# Mutating a nanobody against an ATP synthase subunit

The target is the ATP synthase F1 complex delta/epsilon subunit N-terminal domain-containing protein from a Candidatus Saccharibacteria bacterium.

Target sequence: MAFGKKKAAVAPKEEAKPQKKEELKDEKGKPLMHVKVYAPFKNYFDEPAYSISAENHTGPFDILPRHHNFMTLMSACEMKIVAPTGDKTIRITRAVMHVKADQVVVFLDV

Starting nanobody, numbered sequentially rather than by an antibody scheme: QVQLQESGGGLVQAGGSLRLSCAASGSSISDGLVGWYRQAPGKQREFVAISYEDFSLPAGSVKGRFTISRDNAKNTVYLQMNSLEPEDTAVYYCNVRLNGDEYWGQGTQVTVSA

A model of the two together, with the target as the first chain:
Amino acid sequence: MAFGKKKAAVAPKEEAKPQKKEELKDEKGKPLMHVKVYAPFKNYFDEPAYSISAENHTGPFDILPRHHNFMTLMSACEMKIVAPTGDKTIRITRAVMHVKADQVVVFLDV
Amino acid sequence: QVQLQESGGGLVQAGGSLRLSCAASGSSISDGLVGWYRQAPGKQREFVAISYEDFSLPAGSVKGRFTISRDNAKNTVYLQMNSLEPEDTAVYYCNVRLNGDEYWGQGTQVTVSA
């Protein structure tokens, strides 16, 4: 009677698994979005945030997590970012905001 | 490092059309903020159109007349200019912001005669 005990691992088929983005949340489960604010050669902000308030040609607006895809030219305003690390105000003369999949990118000085 | 070269400028009569091209080399610009700016003599440089991802935003003064586009396979940005007016006369510059850096072309002259 022969007894062999060896498990052979079979390599799985090569295929990248689909990835679903996890919803960004703070320690209490409050939703967050990731915000980046760039100027040429300077990064003003690169952190999670609860909200952004700004202005465009239609007036004041707010962006919250789970916002649909959106891009706008921002007017002169004080952009306010509410974040777990504290609130930040950035003075805007002209900027572009792009919102997609809980990522907000702001390009200053356009 | 990205290098940008504009082409397609020239002299055109009012009401005419031109297509500007901006060929990029060095790196792919597909993830970049791309744009066209212009500067007329004695005036400050002004934004004409910008594009990021699937969005495009023309300046109000050219809305409905100018269209920015890109061909990522050719690493090239375009500006289609229709219904040209003498006030569109300027040097047109291509701009790319990519990975925290900003790149400009040398510019191409567009002149619209009455």

All structures and effects on binding described here come from prediction, and none has been measured at the bench.

## Step 1

L33M + Y52W ranks far worse than the starting design, which remains the baseline. The binder's Leu33, in CDR1, and Tyr52, in CDR2, both rest on target Phe107, and Tyr52 also reaches Met71 and His98. The longer methionine and bulkier tryptophan may crowd this shared patch, but the variant has no reliable pose to inspect.

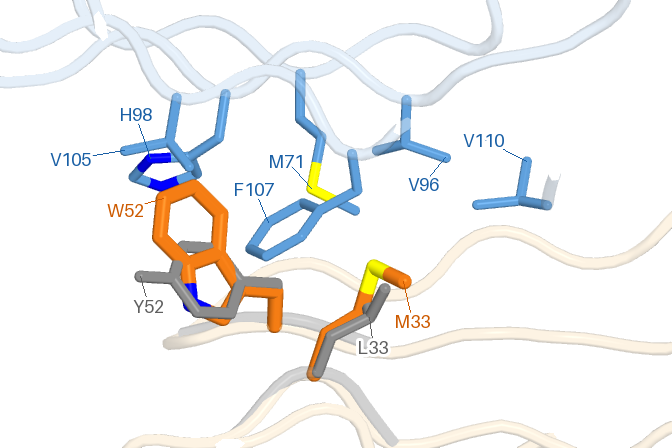
Y52W and L33M overlaid on the earlier pose near target Met71, His98 and Phe107, with old side chains gray, new ones orange and target residues blue. Here and below, any dashes link polar atoms that lie close in one sampled model; only those that persist from model to model count as bonds in the text.

## Step 2

With L57I + R97H, the modelled interaction gets weaker, and the pair is dropped. In CDR3, binder Arg97 lies against target Pro40 and hydrogen-bonds to the backbone of Leu108 and Asp109. The shorter histidine touches target Tyr38 instead and lacks those bonds. The pose shifts, and CDR2's Ile57 keeps target Val96 while losing Met71, Thr72 and Leu73.

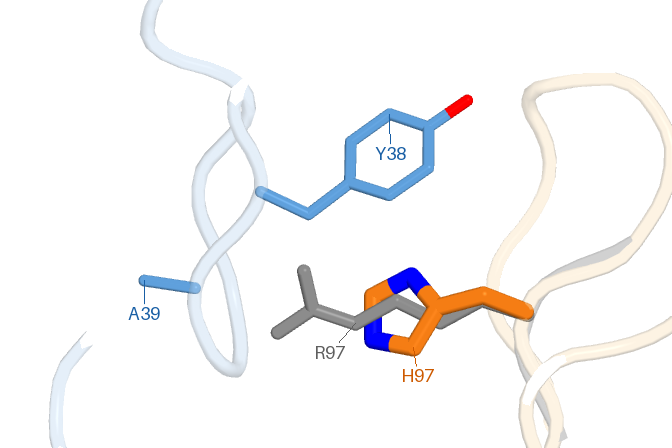
R97H near target Tyr38 and Ala39, with the old binder laid onto the new pose.

## Step 3

V34A + Y52V + E53L + E102D ranks worse, so the baseline stands. The nanobody docks differently, with its Val52 on target Val105 instead of Met71, His98 and Phe107. Binder Leu53 still touches target His98 but, being uncharged, loses glutamate's salt bridge to target Lys100. The binder's shortened Asp102 leaves target Pro40, while position 34 has no consistent contact either way.

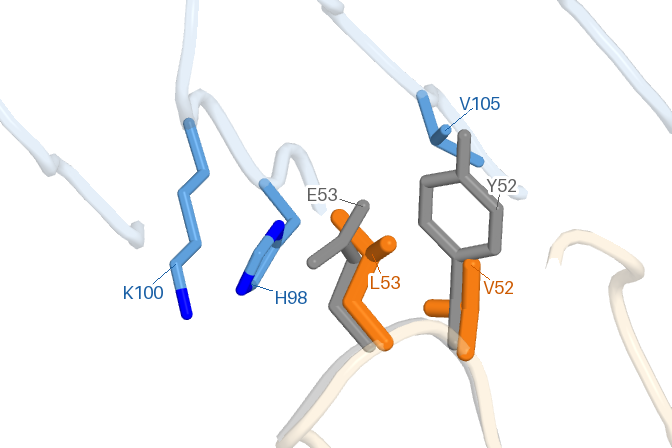
E53L and Y52V near target His98, Lys100 and Val105, with the old binder laid onto the new pose.

## Step 4

Y52N + R97G + G100I + E102Q makes the modelled interaction much weaker and is discarded. No dependable pose emerges. The binder gives up both the Tyr52 ring and the hydrogen-bonding Arg97 side chain, plausibly weakening CDR2 and CDR3 together, though the four mutations cannot be judged separately.

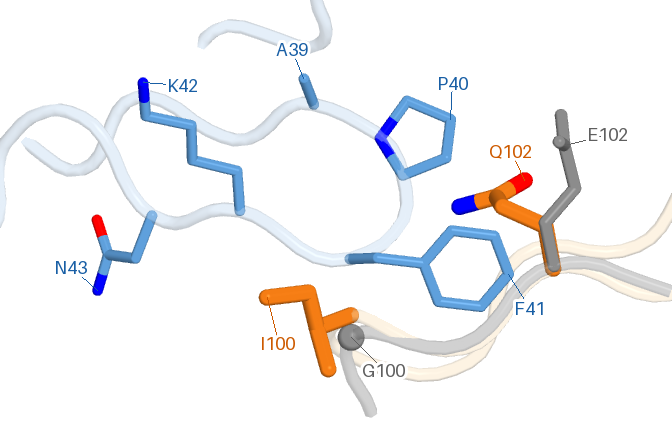
E102Q and G100I overlaid on the earlier pose beside target Pro40, Phe41 and Lys42.

## Step 5

F55H + G100K ranks better and becomes the baseline. In CDR2, His55 preserves the phenylalanine's contacts with target Asn69, Phe70, Met71 and His98. The visible gain is in CDR3, where Gly100 only grazed target Phe41. Binder Lys100 lies along target Phe41 and Lys42, and its backbone hydrogen-bonds to that of Phe41.

Binder Arg97 also trades its bond to target Asp109 for one to the Tyr38 backbone and gains contact with Phe107. A better-seated CDR3 is a reasonable explanation, although neither mutation is tested alone.

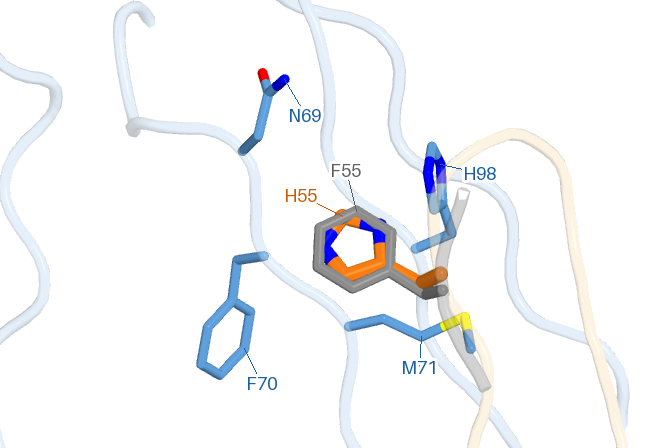
F55H beside target Asn69, Phe70, Met71 and His98.

## Step 6

The modelled interaction gets stronger with I50L + L57I, and both CDR2 mutations are carried forward. Binder residue 50 moves from target Val96 to Val110, Ile57 retains target Met71, Thr72 and Leu73, and the framework's Phe47 gains target Arg94. Both swaps alter branching while preserving size and hydrophobicity, so they may refine the fit. Isoleucine is evidently acceptable at 57 here, which casts more suspicion on R97H in step 2.

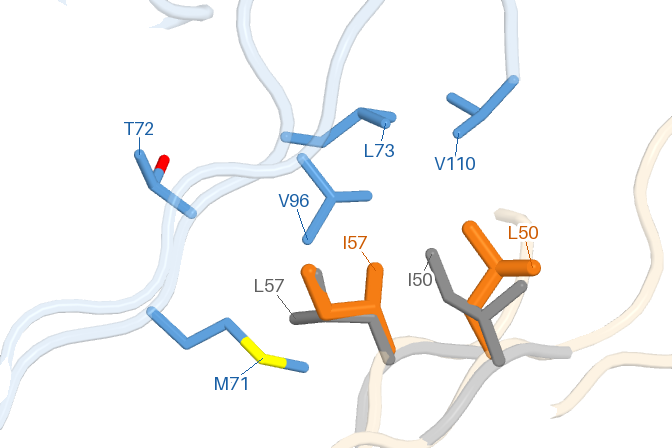
L57I and I50L among target Met71, Thr72, Leu73, Val96 and Val110.

## Step 7

Y52E + I57A ranks far worse and is not kept. Glutamate brings a charge to where the binder's tyrosine met target His98 and Phe107, and alanine offers little to cover target Met71, Thr72 and Leu73. Losing so much nonpolar surface probably undermines CDR2, though the prediction settles on no trustworthy pose.

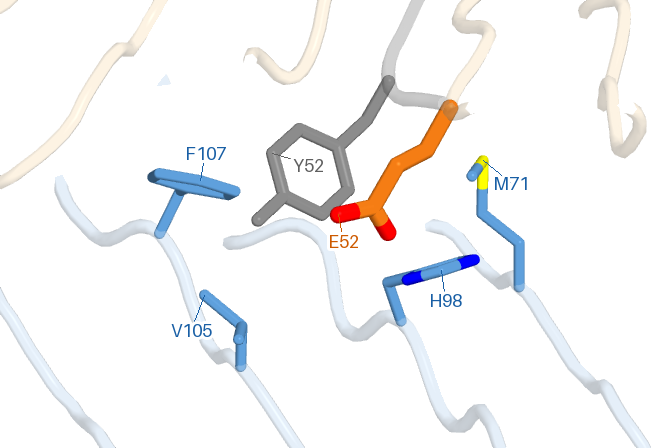
Y52E near target Met71, His98, Val105 and Phe107.

## Step 8

L33F + Y52L + D101F + E102P ranks worse, leaving the baseline unchanged. Yet the binder's Phe33 adds target Val96 and Val110, Leu52 adds Met71, Phe101 settles against Phe41, and Pro102 keeps Pro40 and Phe41. These contacts do not explain the loss: touching more of the target need not improve a design.

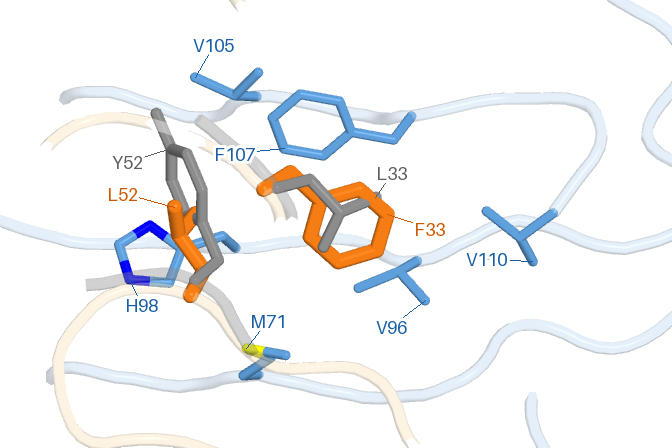
Y52L and L33F among target Met71, Val96, His98, Phe107 and Val110.

## Step 9

Under D54H + H55G + R97L + K100V, the modelled interaction gets far weaker, and the set is rejected. There is no credible pose. Binder Asp54 was marginal to the interface, but glycine removes the ring that met target Met71 and His98. Leucine cannot reproduce Arg97's side-chain hydrogen bonds, and valine has less reach than the binder's lysine along target Tyr38, Phe41 and Lys42.

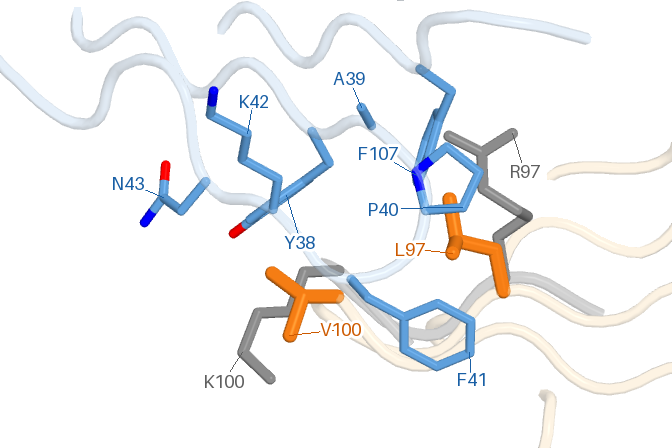
R97L and K100V overlaid on the earlier pose near target Tyr38, Pro40, Phe41 and Phe107.

## Step 10

S56T + I57V + N99S + E102R ranks far worse and is set aside. Binder Val57, one carbon smaller than isoleucine, holds target Met71 but loses Thr72 and Leu73. Binder Arg102 reverses a charge and keeps target Pro40 without Phe41. These losses look more relevant than Ser99, which still touches target Tyr38, or position 56, which was hardly engaged.

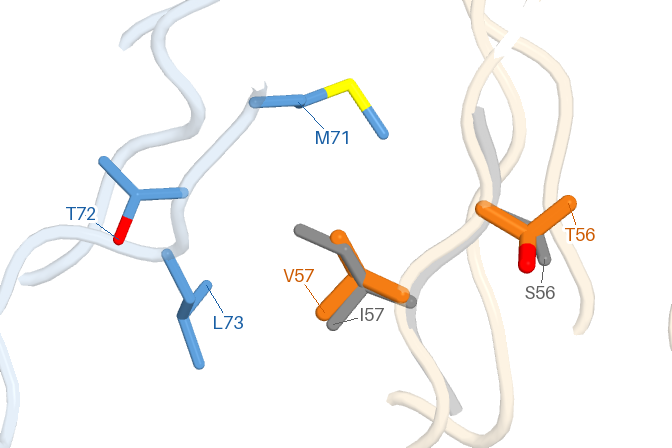
I57V and S56T beside target Met71, Thr72 and Leu73.

## Step 11

H55N + K100L weakens the modelled interaction, so the baseline holds. Binder Asn55 keeps target Met71 and hydrogen-bonds to His98. Binder Leu100 retains target Tyr38 and the backbone bond to Phe41, but no longer packs against Phe41 or Lys42, and Arg97 loses its hold on target Tyr38 and Phe107. Lysine's long chain may therefore matter beyond the backbone bond.

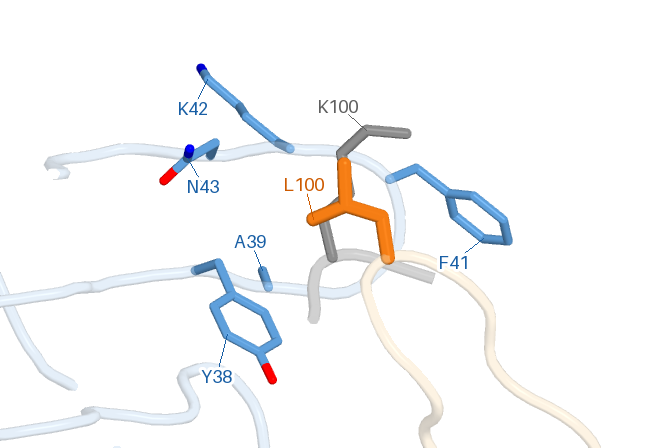
K100L beside target Tyr38, Phe41 and Lys42.

## Step 12

V34A + L50F + S51T + Y52M ranks better, and all four mutations enter the baseline. The binder's larger Phe50 spans target Val96 and Val110, which isoleucine and leucine each reached singly. Binder Met52 keeps target His98 and Phe107 and adds Met71, while Leu33 gains Val96. Binder His55 exchanges target His98 for Asn69; Ala34 and Thr51 make little or no contact.

A ring at 50 beside a flexible chain at 52 may fill this hydrophobic face better. That remains an inference, since Leu52 reached the same target residues in step 8 in a design that ranked worse.

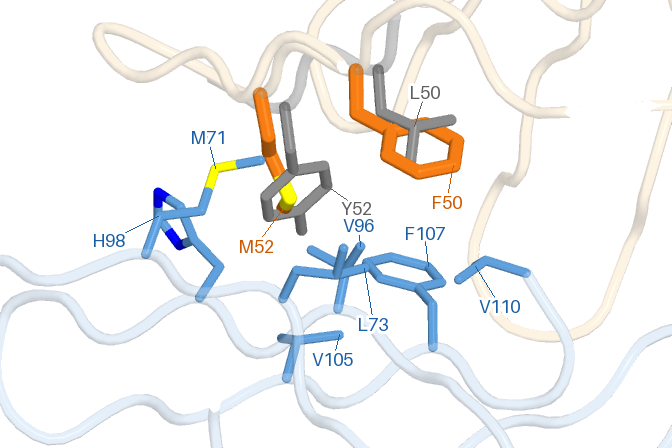
Y52M and L50F against target Met71, Val96, His98, Phe107 and Val110.

## Step 13

R97F + D101S ranks far worse and goes no further. Binder Phe97 still covers target Pro40 and Phe107 but cannot hydrogen-bond to the backbone of Tyr38 and Leu108. Elsewhere in CDR3, Asn99 loses target Tyr38, and Lys100 and Glu102 stop packing against target Phe41. Since binder position 101 only brushes the target before and after, losing arginine is the likelier cause.

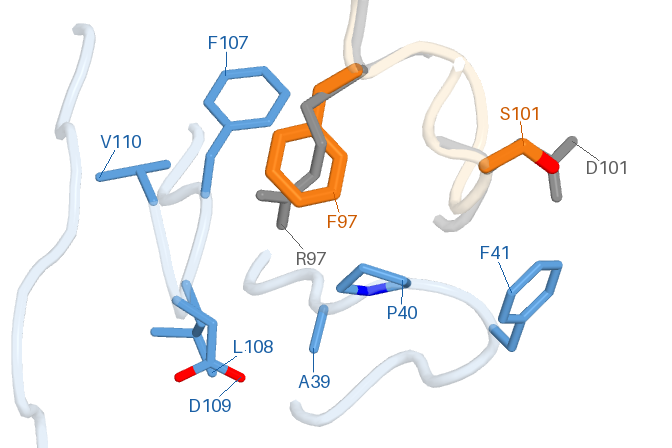
R97F and D101S near target Pro40, Phe41, Phe107 and Leu108.

## Step 14

The modelled interaction is much weaker with L33V + R97S, and neither is retained. Both shorten binder side chains that meet target Phe107. Valine may fall short of that ring and of target Val96, and serine is probably too short for arginine's backbone partners. Without a reliable pose, these remain guesses.

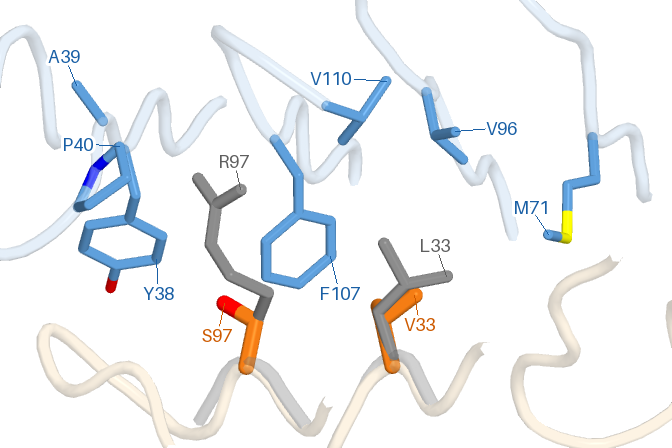
R97S and L33V overlaid on the earlier pose near target Tyr38, Pro40, Val96 and Phe107.

## Step 15

I57Q + N99I ranks far worse, and the baseline stays. The pose shifts: the binder's polar Gln57 leaves target Met71, Thr72 and Leu73 for Arg94, and Ile99 leaves target Tyr38 for Val105. The framework's Phe47 also loses target Leu73. An amide may be a poor match for the largely nonpolar patch that Ile57 covered, though N99I could contribute too.

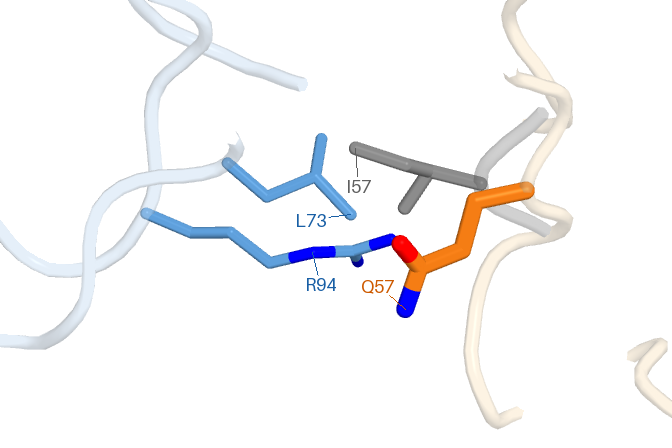
I57Q near target Leu73 and Arg94, with the old binder laid onto the new pose.

## Step 16

R97M + E102M gives a weaker modelled interaction and is dropped. The binder's Met97 preserves packing with target Pro40 and Phe107, and its Met102 with Pro40 and Phe41. Arginine's bonds to the target backbone vanish, however, and a new hydrogen bond from binder Asn99 to target Tyr38 apparently does not compensate. As in step 13, nonpolar contact at 97 seems insufficient.

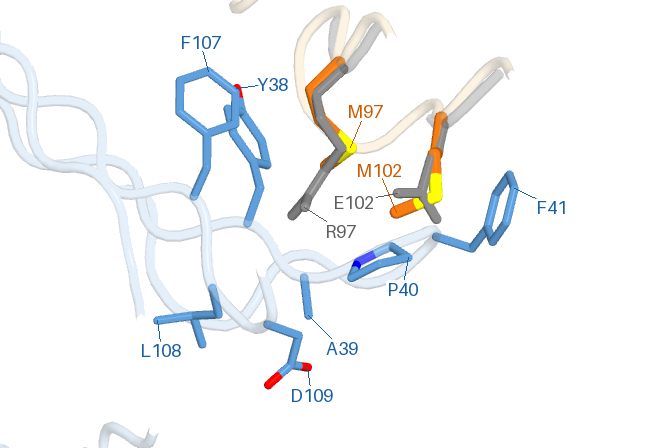
R97M and E102M near target Tyr38, Pro40, Phe41, Phe107 and Leu108.

## Step 17

L33V + M52H + R97K + N99L ranks far worse and is discarded. No convincing pose is found. Lysine keeps the charge at binder position 97 but lacks arginine's broad, hydrogen-bonding guanidinium group. The smaller Val33 and more polar His52 also alter the binder's packing around target Phe107, so lysine alone cannot be blamed.

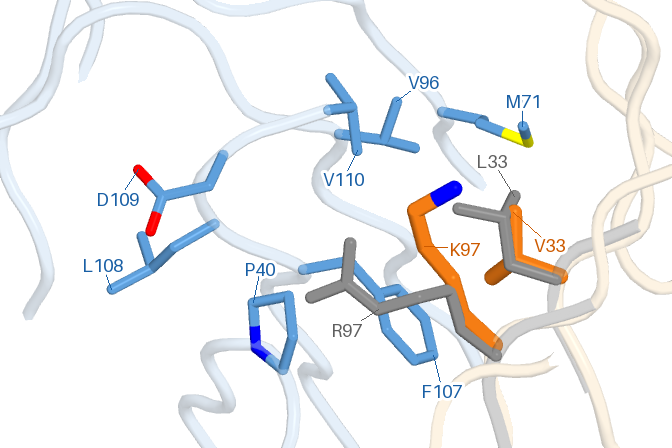
R97K and L33V overlaid on the earlier pose near target Pro40, Val96, Phe107 and Leu108.

## Step 18

With L33K + H55F + R97K + K100D, the modelled interaction gets far weaker, and the baseline is unchanged. The placement is again uncertain. Binder Lys33 brings a charge toward the hydrophobic target residues Val96 and Phe107, while CDR3 loses both its arginine and the long chain at 100. Binder Phe55 is less suspect, as the starting design accommodated it.

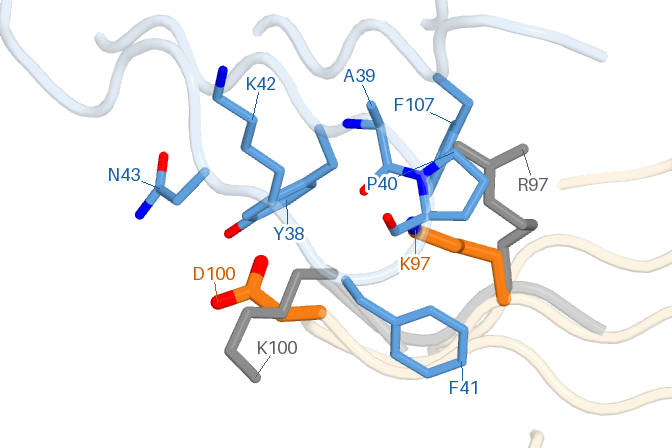
R97K and K100D overlaid on the earlier pose near target Tyr38, Pro40, Phe41 and Phe107.

## Step 19

M52I + I57V + R97Y + K100R ranks far worse and is rejected. No dependable pose results. In the binder, Ile52 branches close to the backbone where methionine was flexible, Val57 repeats the shortening of step 10, and tyrosine is unlikely to copy Arg97's bonding geometry. Arg100 conserves charge and a long chain, but its own effect cannot be separated.

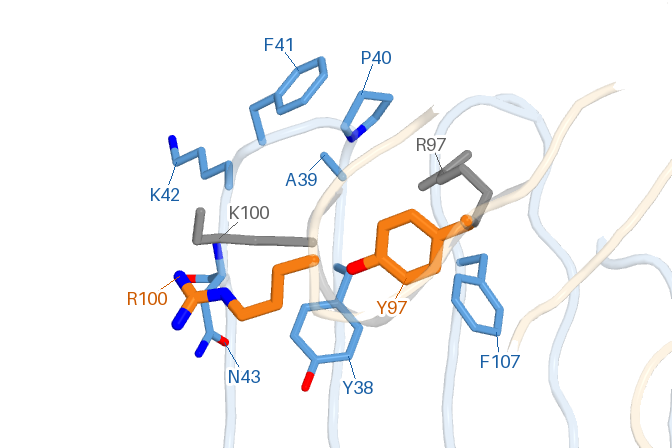
K100R and R97Y overlaid on the earlier pose near target Tyr38, Pro40, Phe41 and Phe107.

## The resulting design and what the target wants

The best design is the baseline from step 12. It carries V34A + I50F + S51T + Y52M + F55H + L57I + G100K, ranks far better than the start, and has a confidently predicted interface.

Final sequence: QVQLQESGGGLVQAGGSLRLSCAASGSSISDGLAGWYRQAPGKQREFVAFTMEDHSIPAGSVKGRFTISRDNAKNTVYLQMNSLEPEDTAVYYCNVRLNKDEYWGQGTQVTVSA

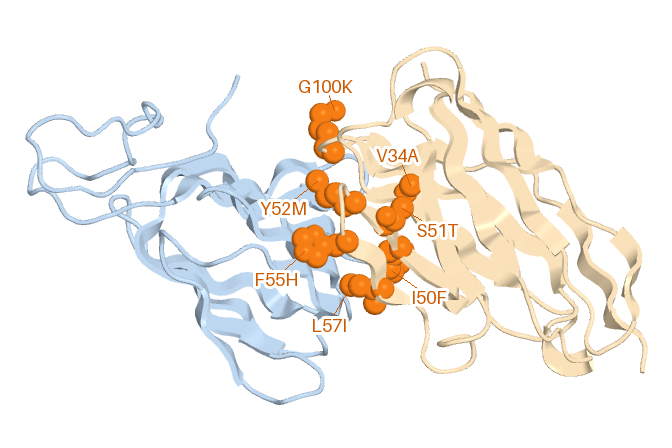
The whole final complex, with the target pale blue, the binder pale orange and side chains that differ from the start as orange spheres.

The predictions favor a fitted hydrophobic surface over the target's strands. On the binder, that means Leu33 against Val96 and Phe107, Phe50 across Val96 and Val110, flexible Met52 among Met71, His98 and Phe107, and isoleucine at 57 over Met71, Thr72 and Leu73. Framework Tyr37 and Phe47 extend this surface to target Val110, Leu73 and Arg94. At its edge, the best design keeps a ring at 55 and an acidic Glu53 paired with target Lys100.

In CDR3, the predictions favor Arg97, which combines packing on target Pro40 and Phe107 with hydrogen bonds to the backbone of Tyr38 and Leu108. Every variant replacing it ranks worse, although each carries other mutations too. They also favor the binder's long Lys100 along target Tyr38 and Phe41, with a backbone bond to Phe41, flanked by Asn99 on Tyr38 and Glu102 on Pro40 and Phe41.

The computed results argue against replacing binder Arg97, shrinking residues 33, 57 or 100, and putting charged or strongly polar side chains at 33, 52 or 57. Added hydrophobic bulk is no general remedy either: it appears useful where it fills a specific space and leaves CDR3's hydrogen bonds intact.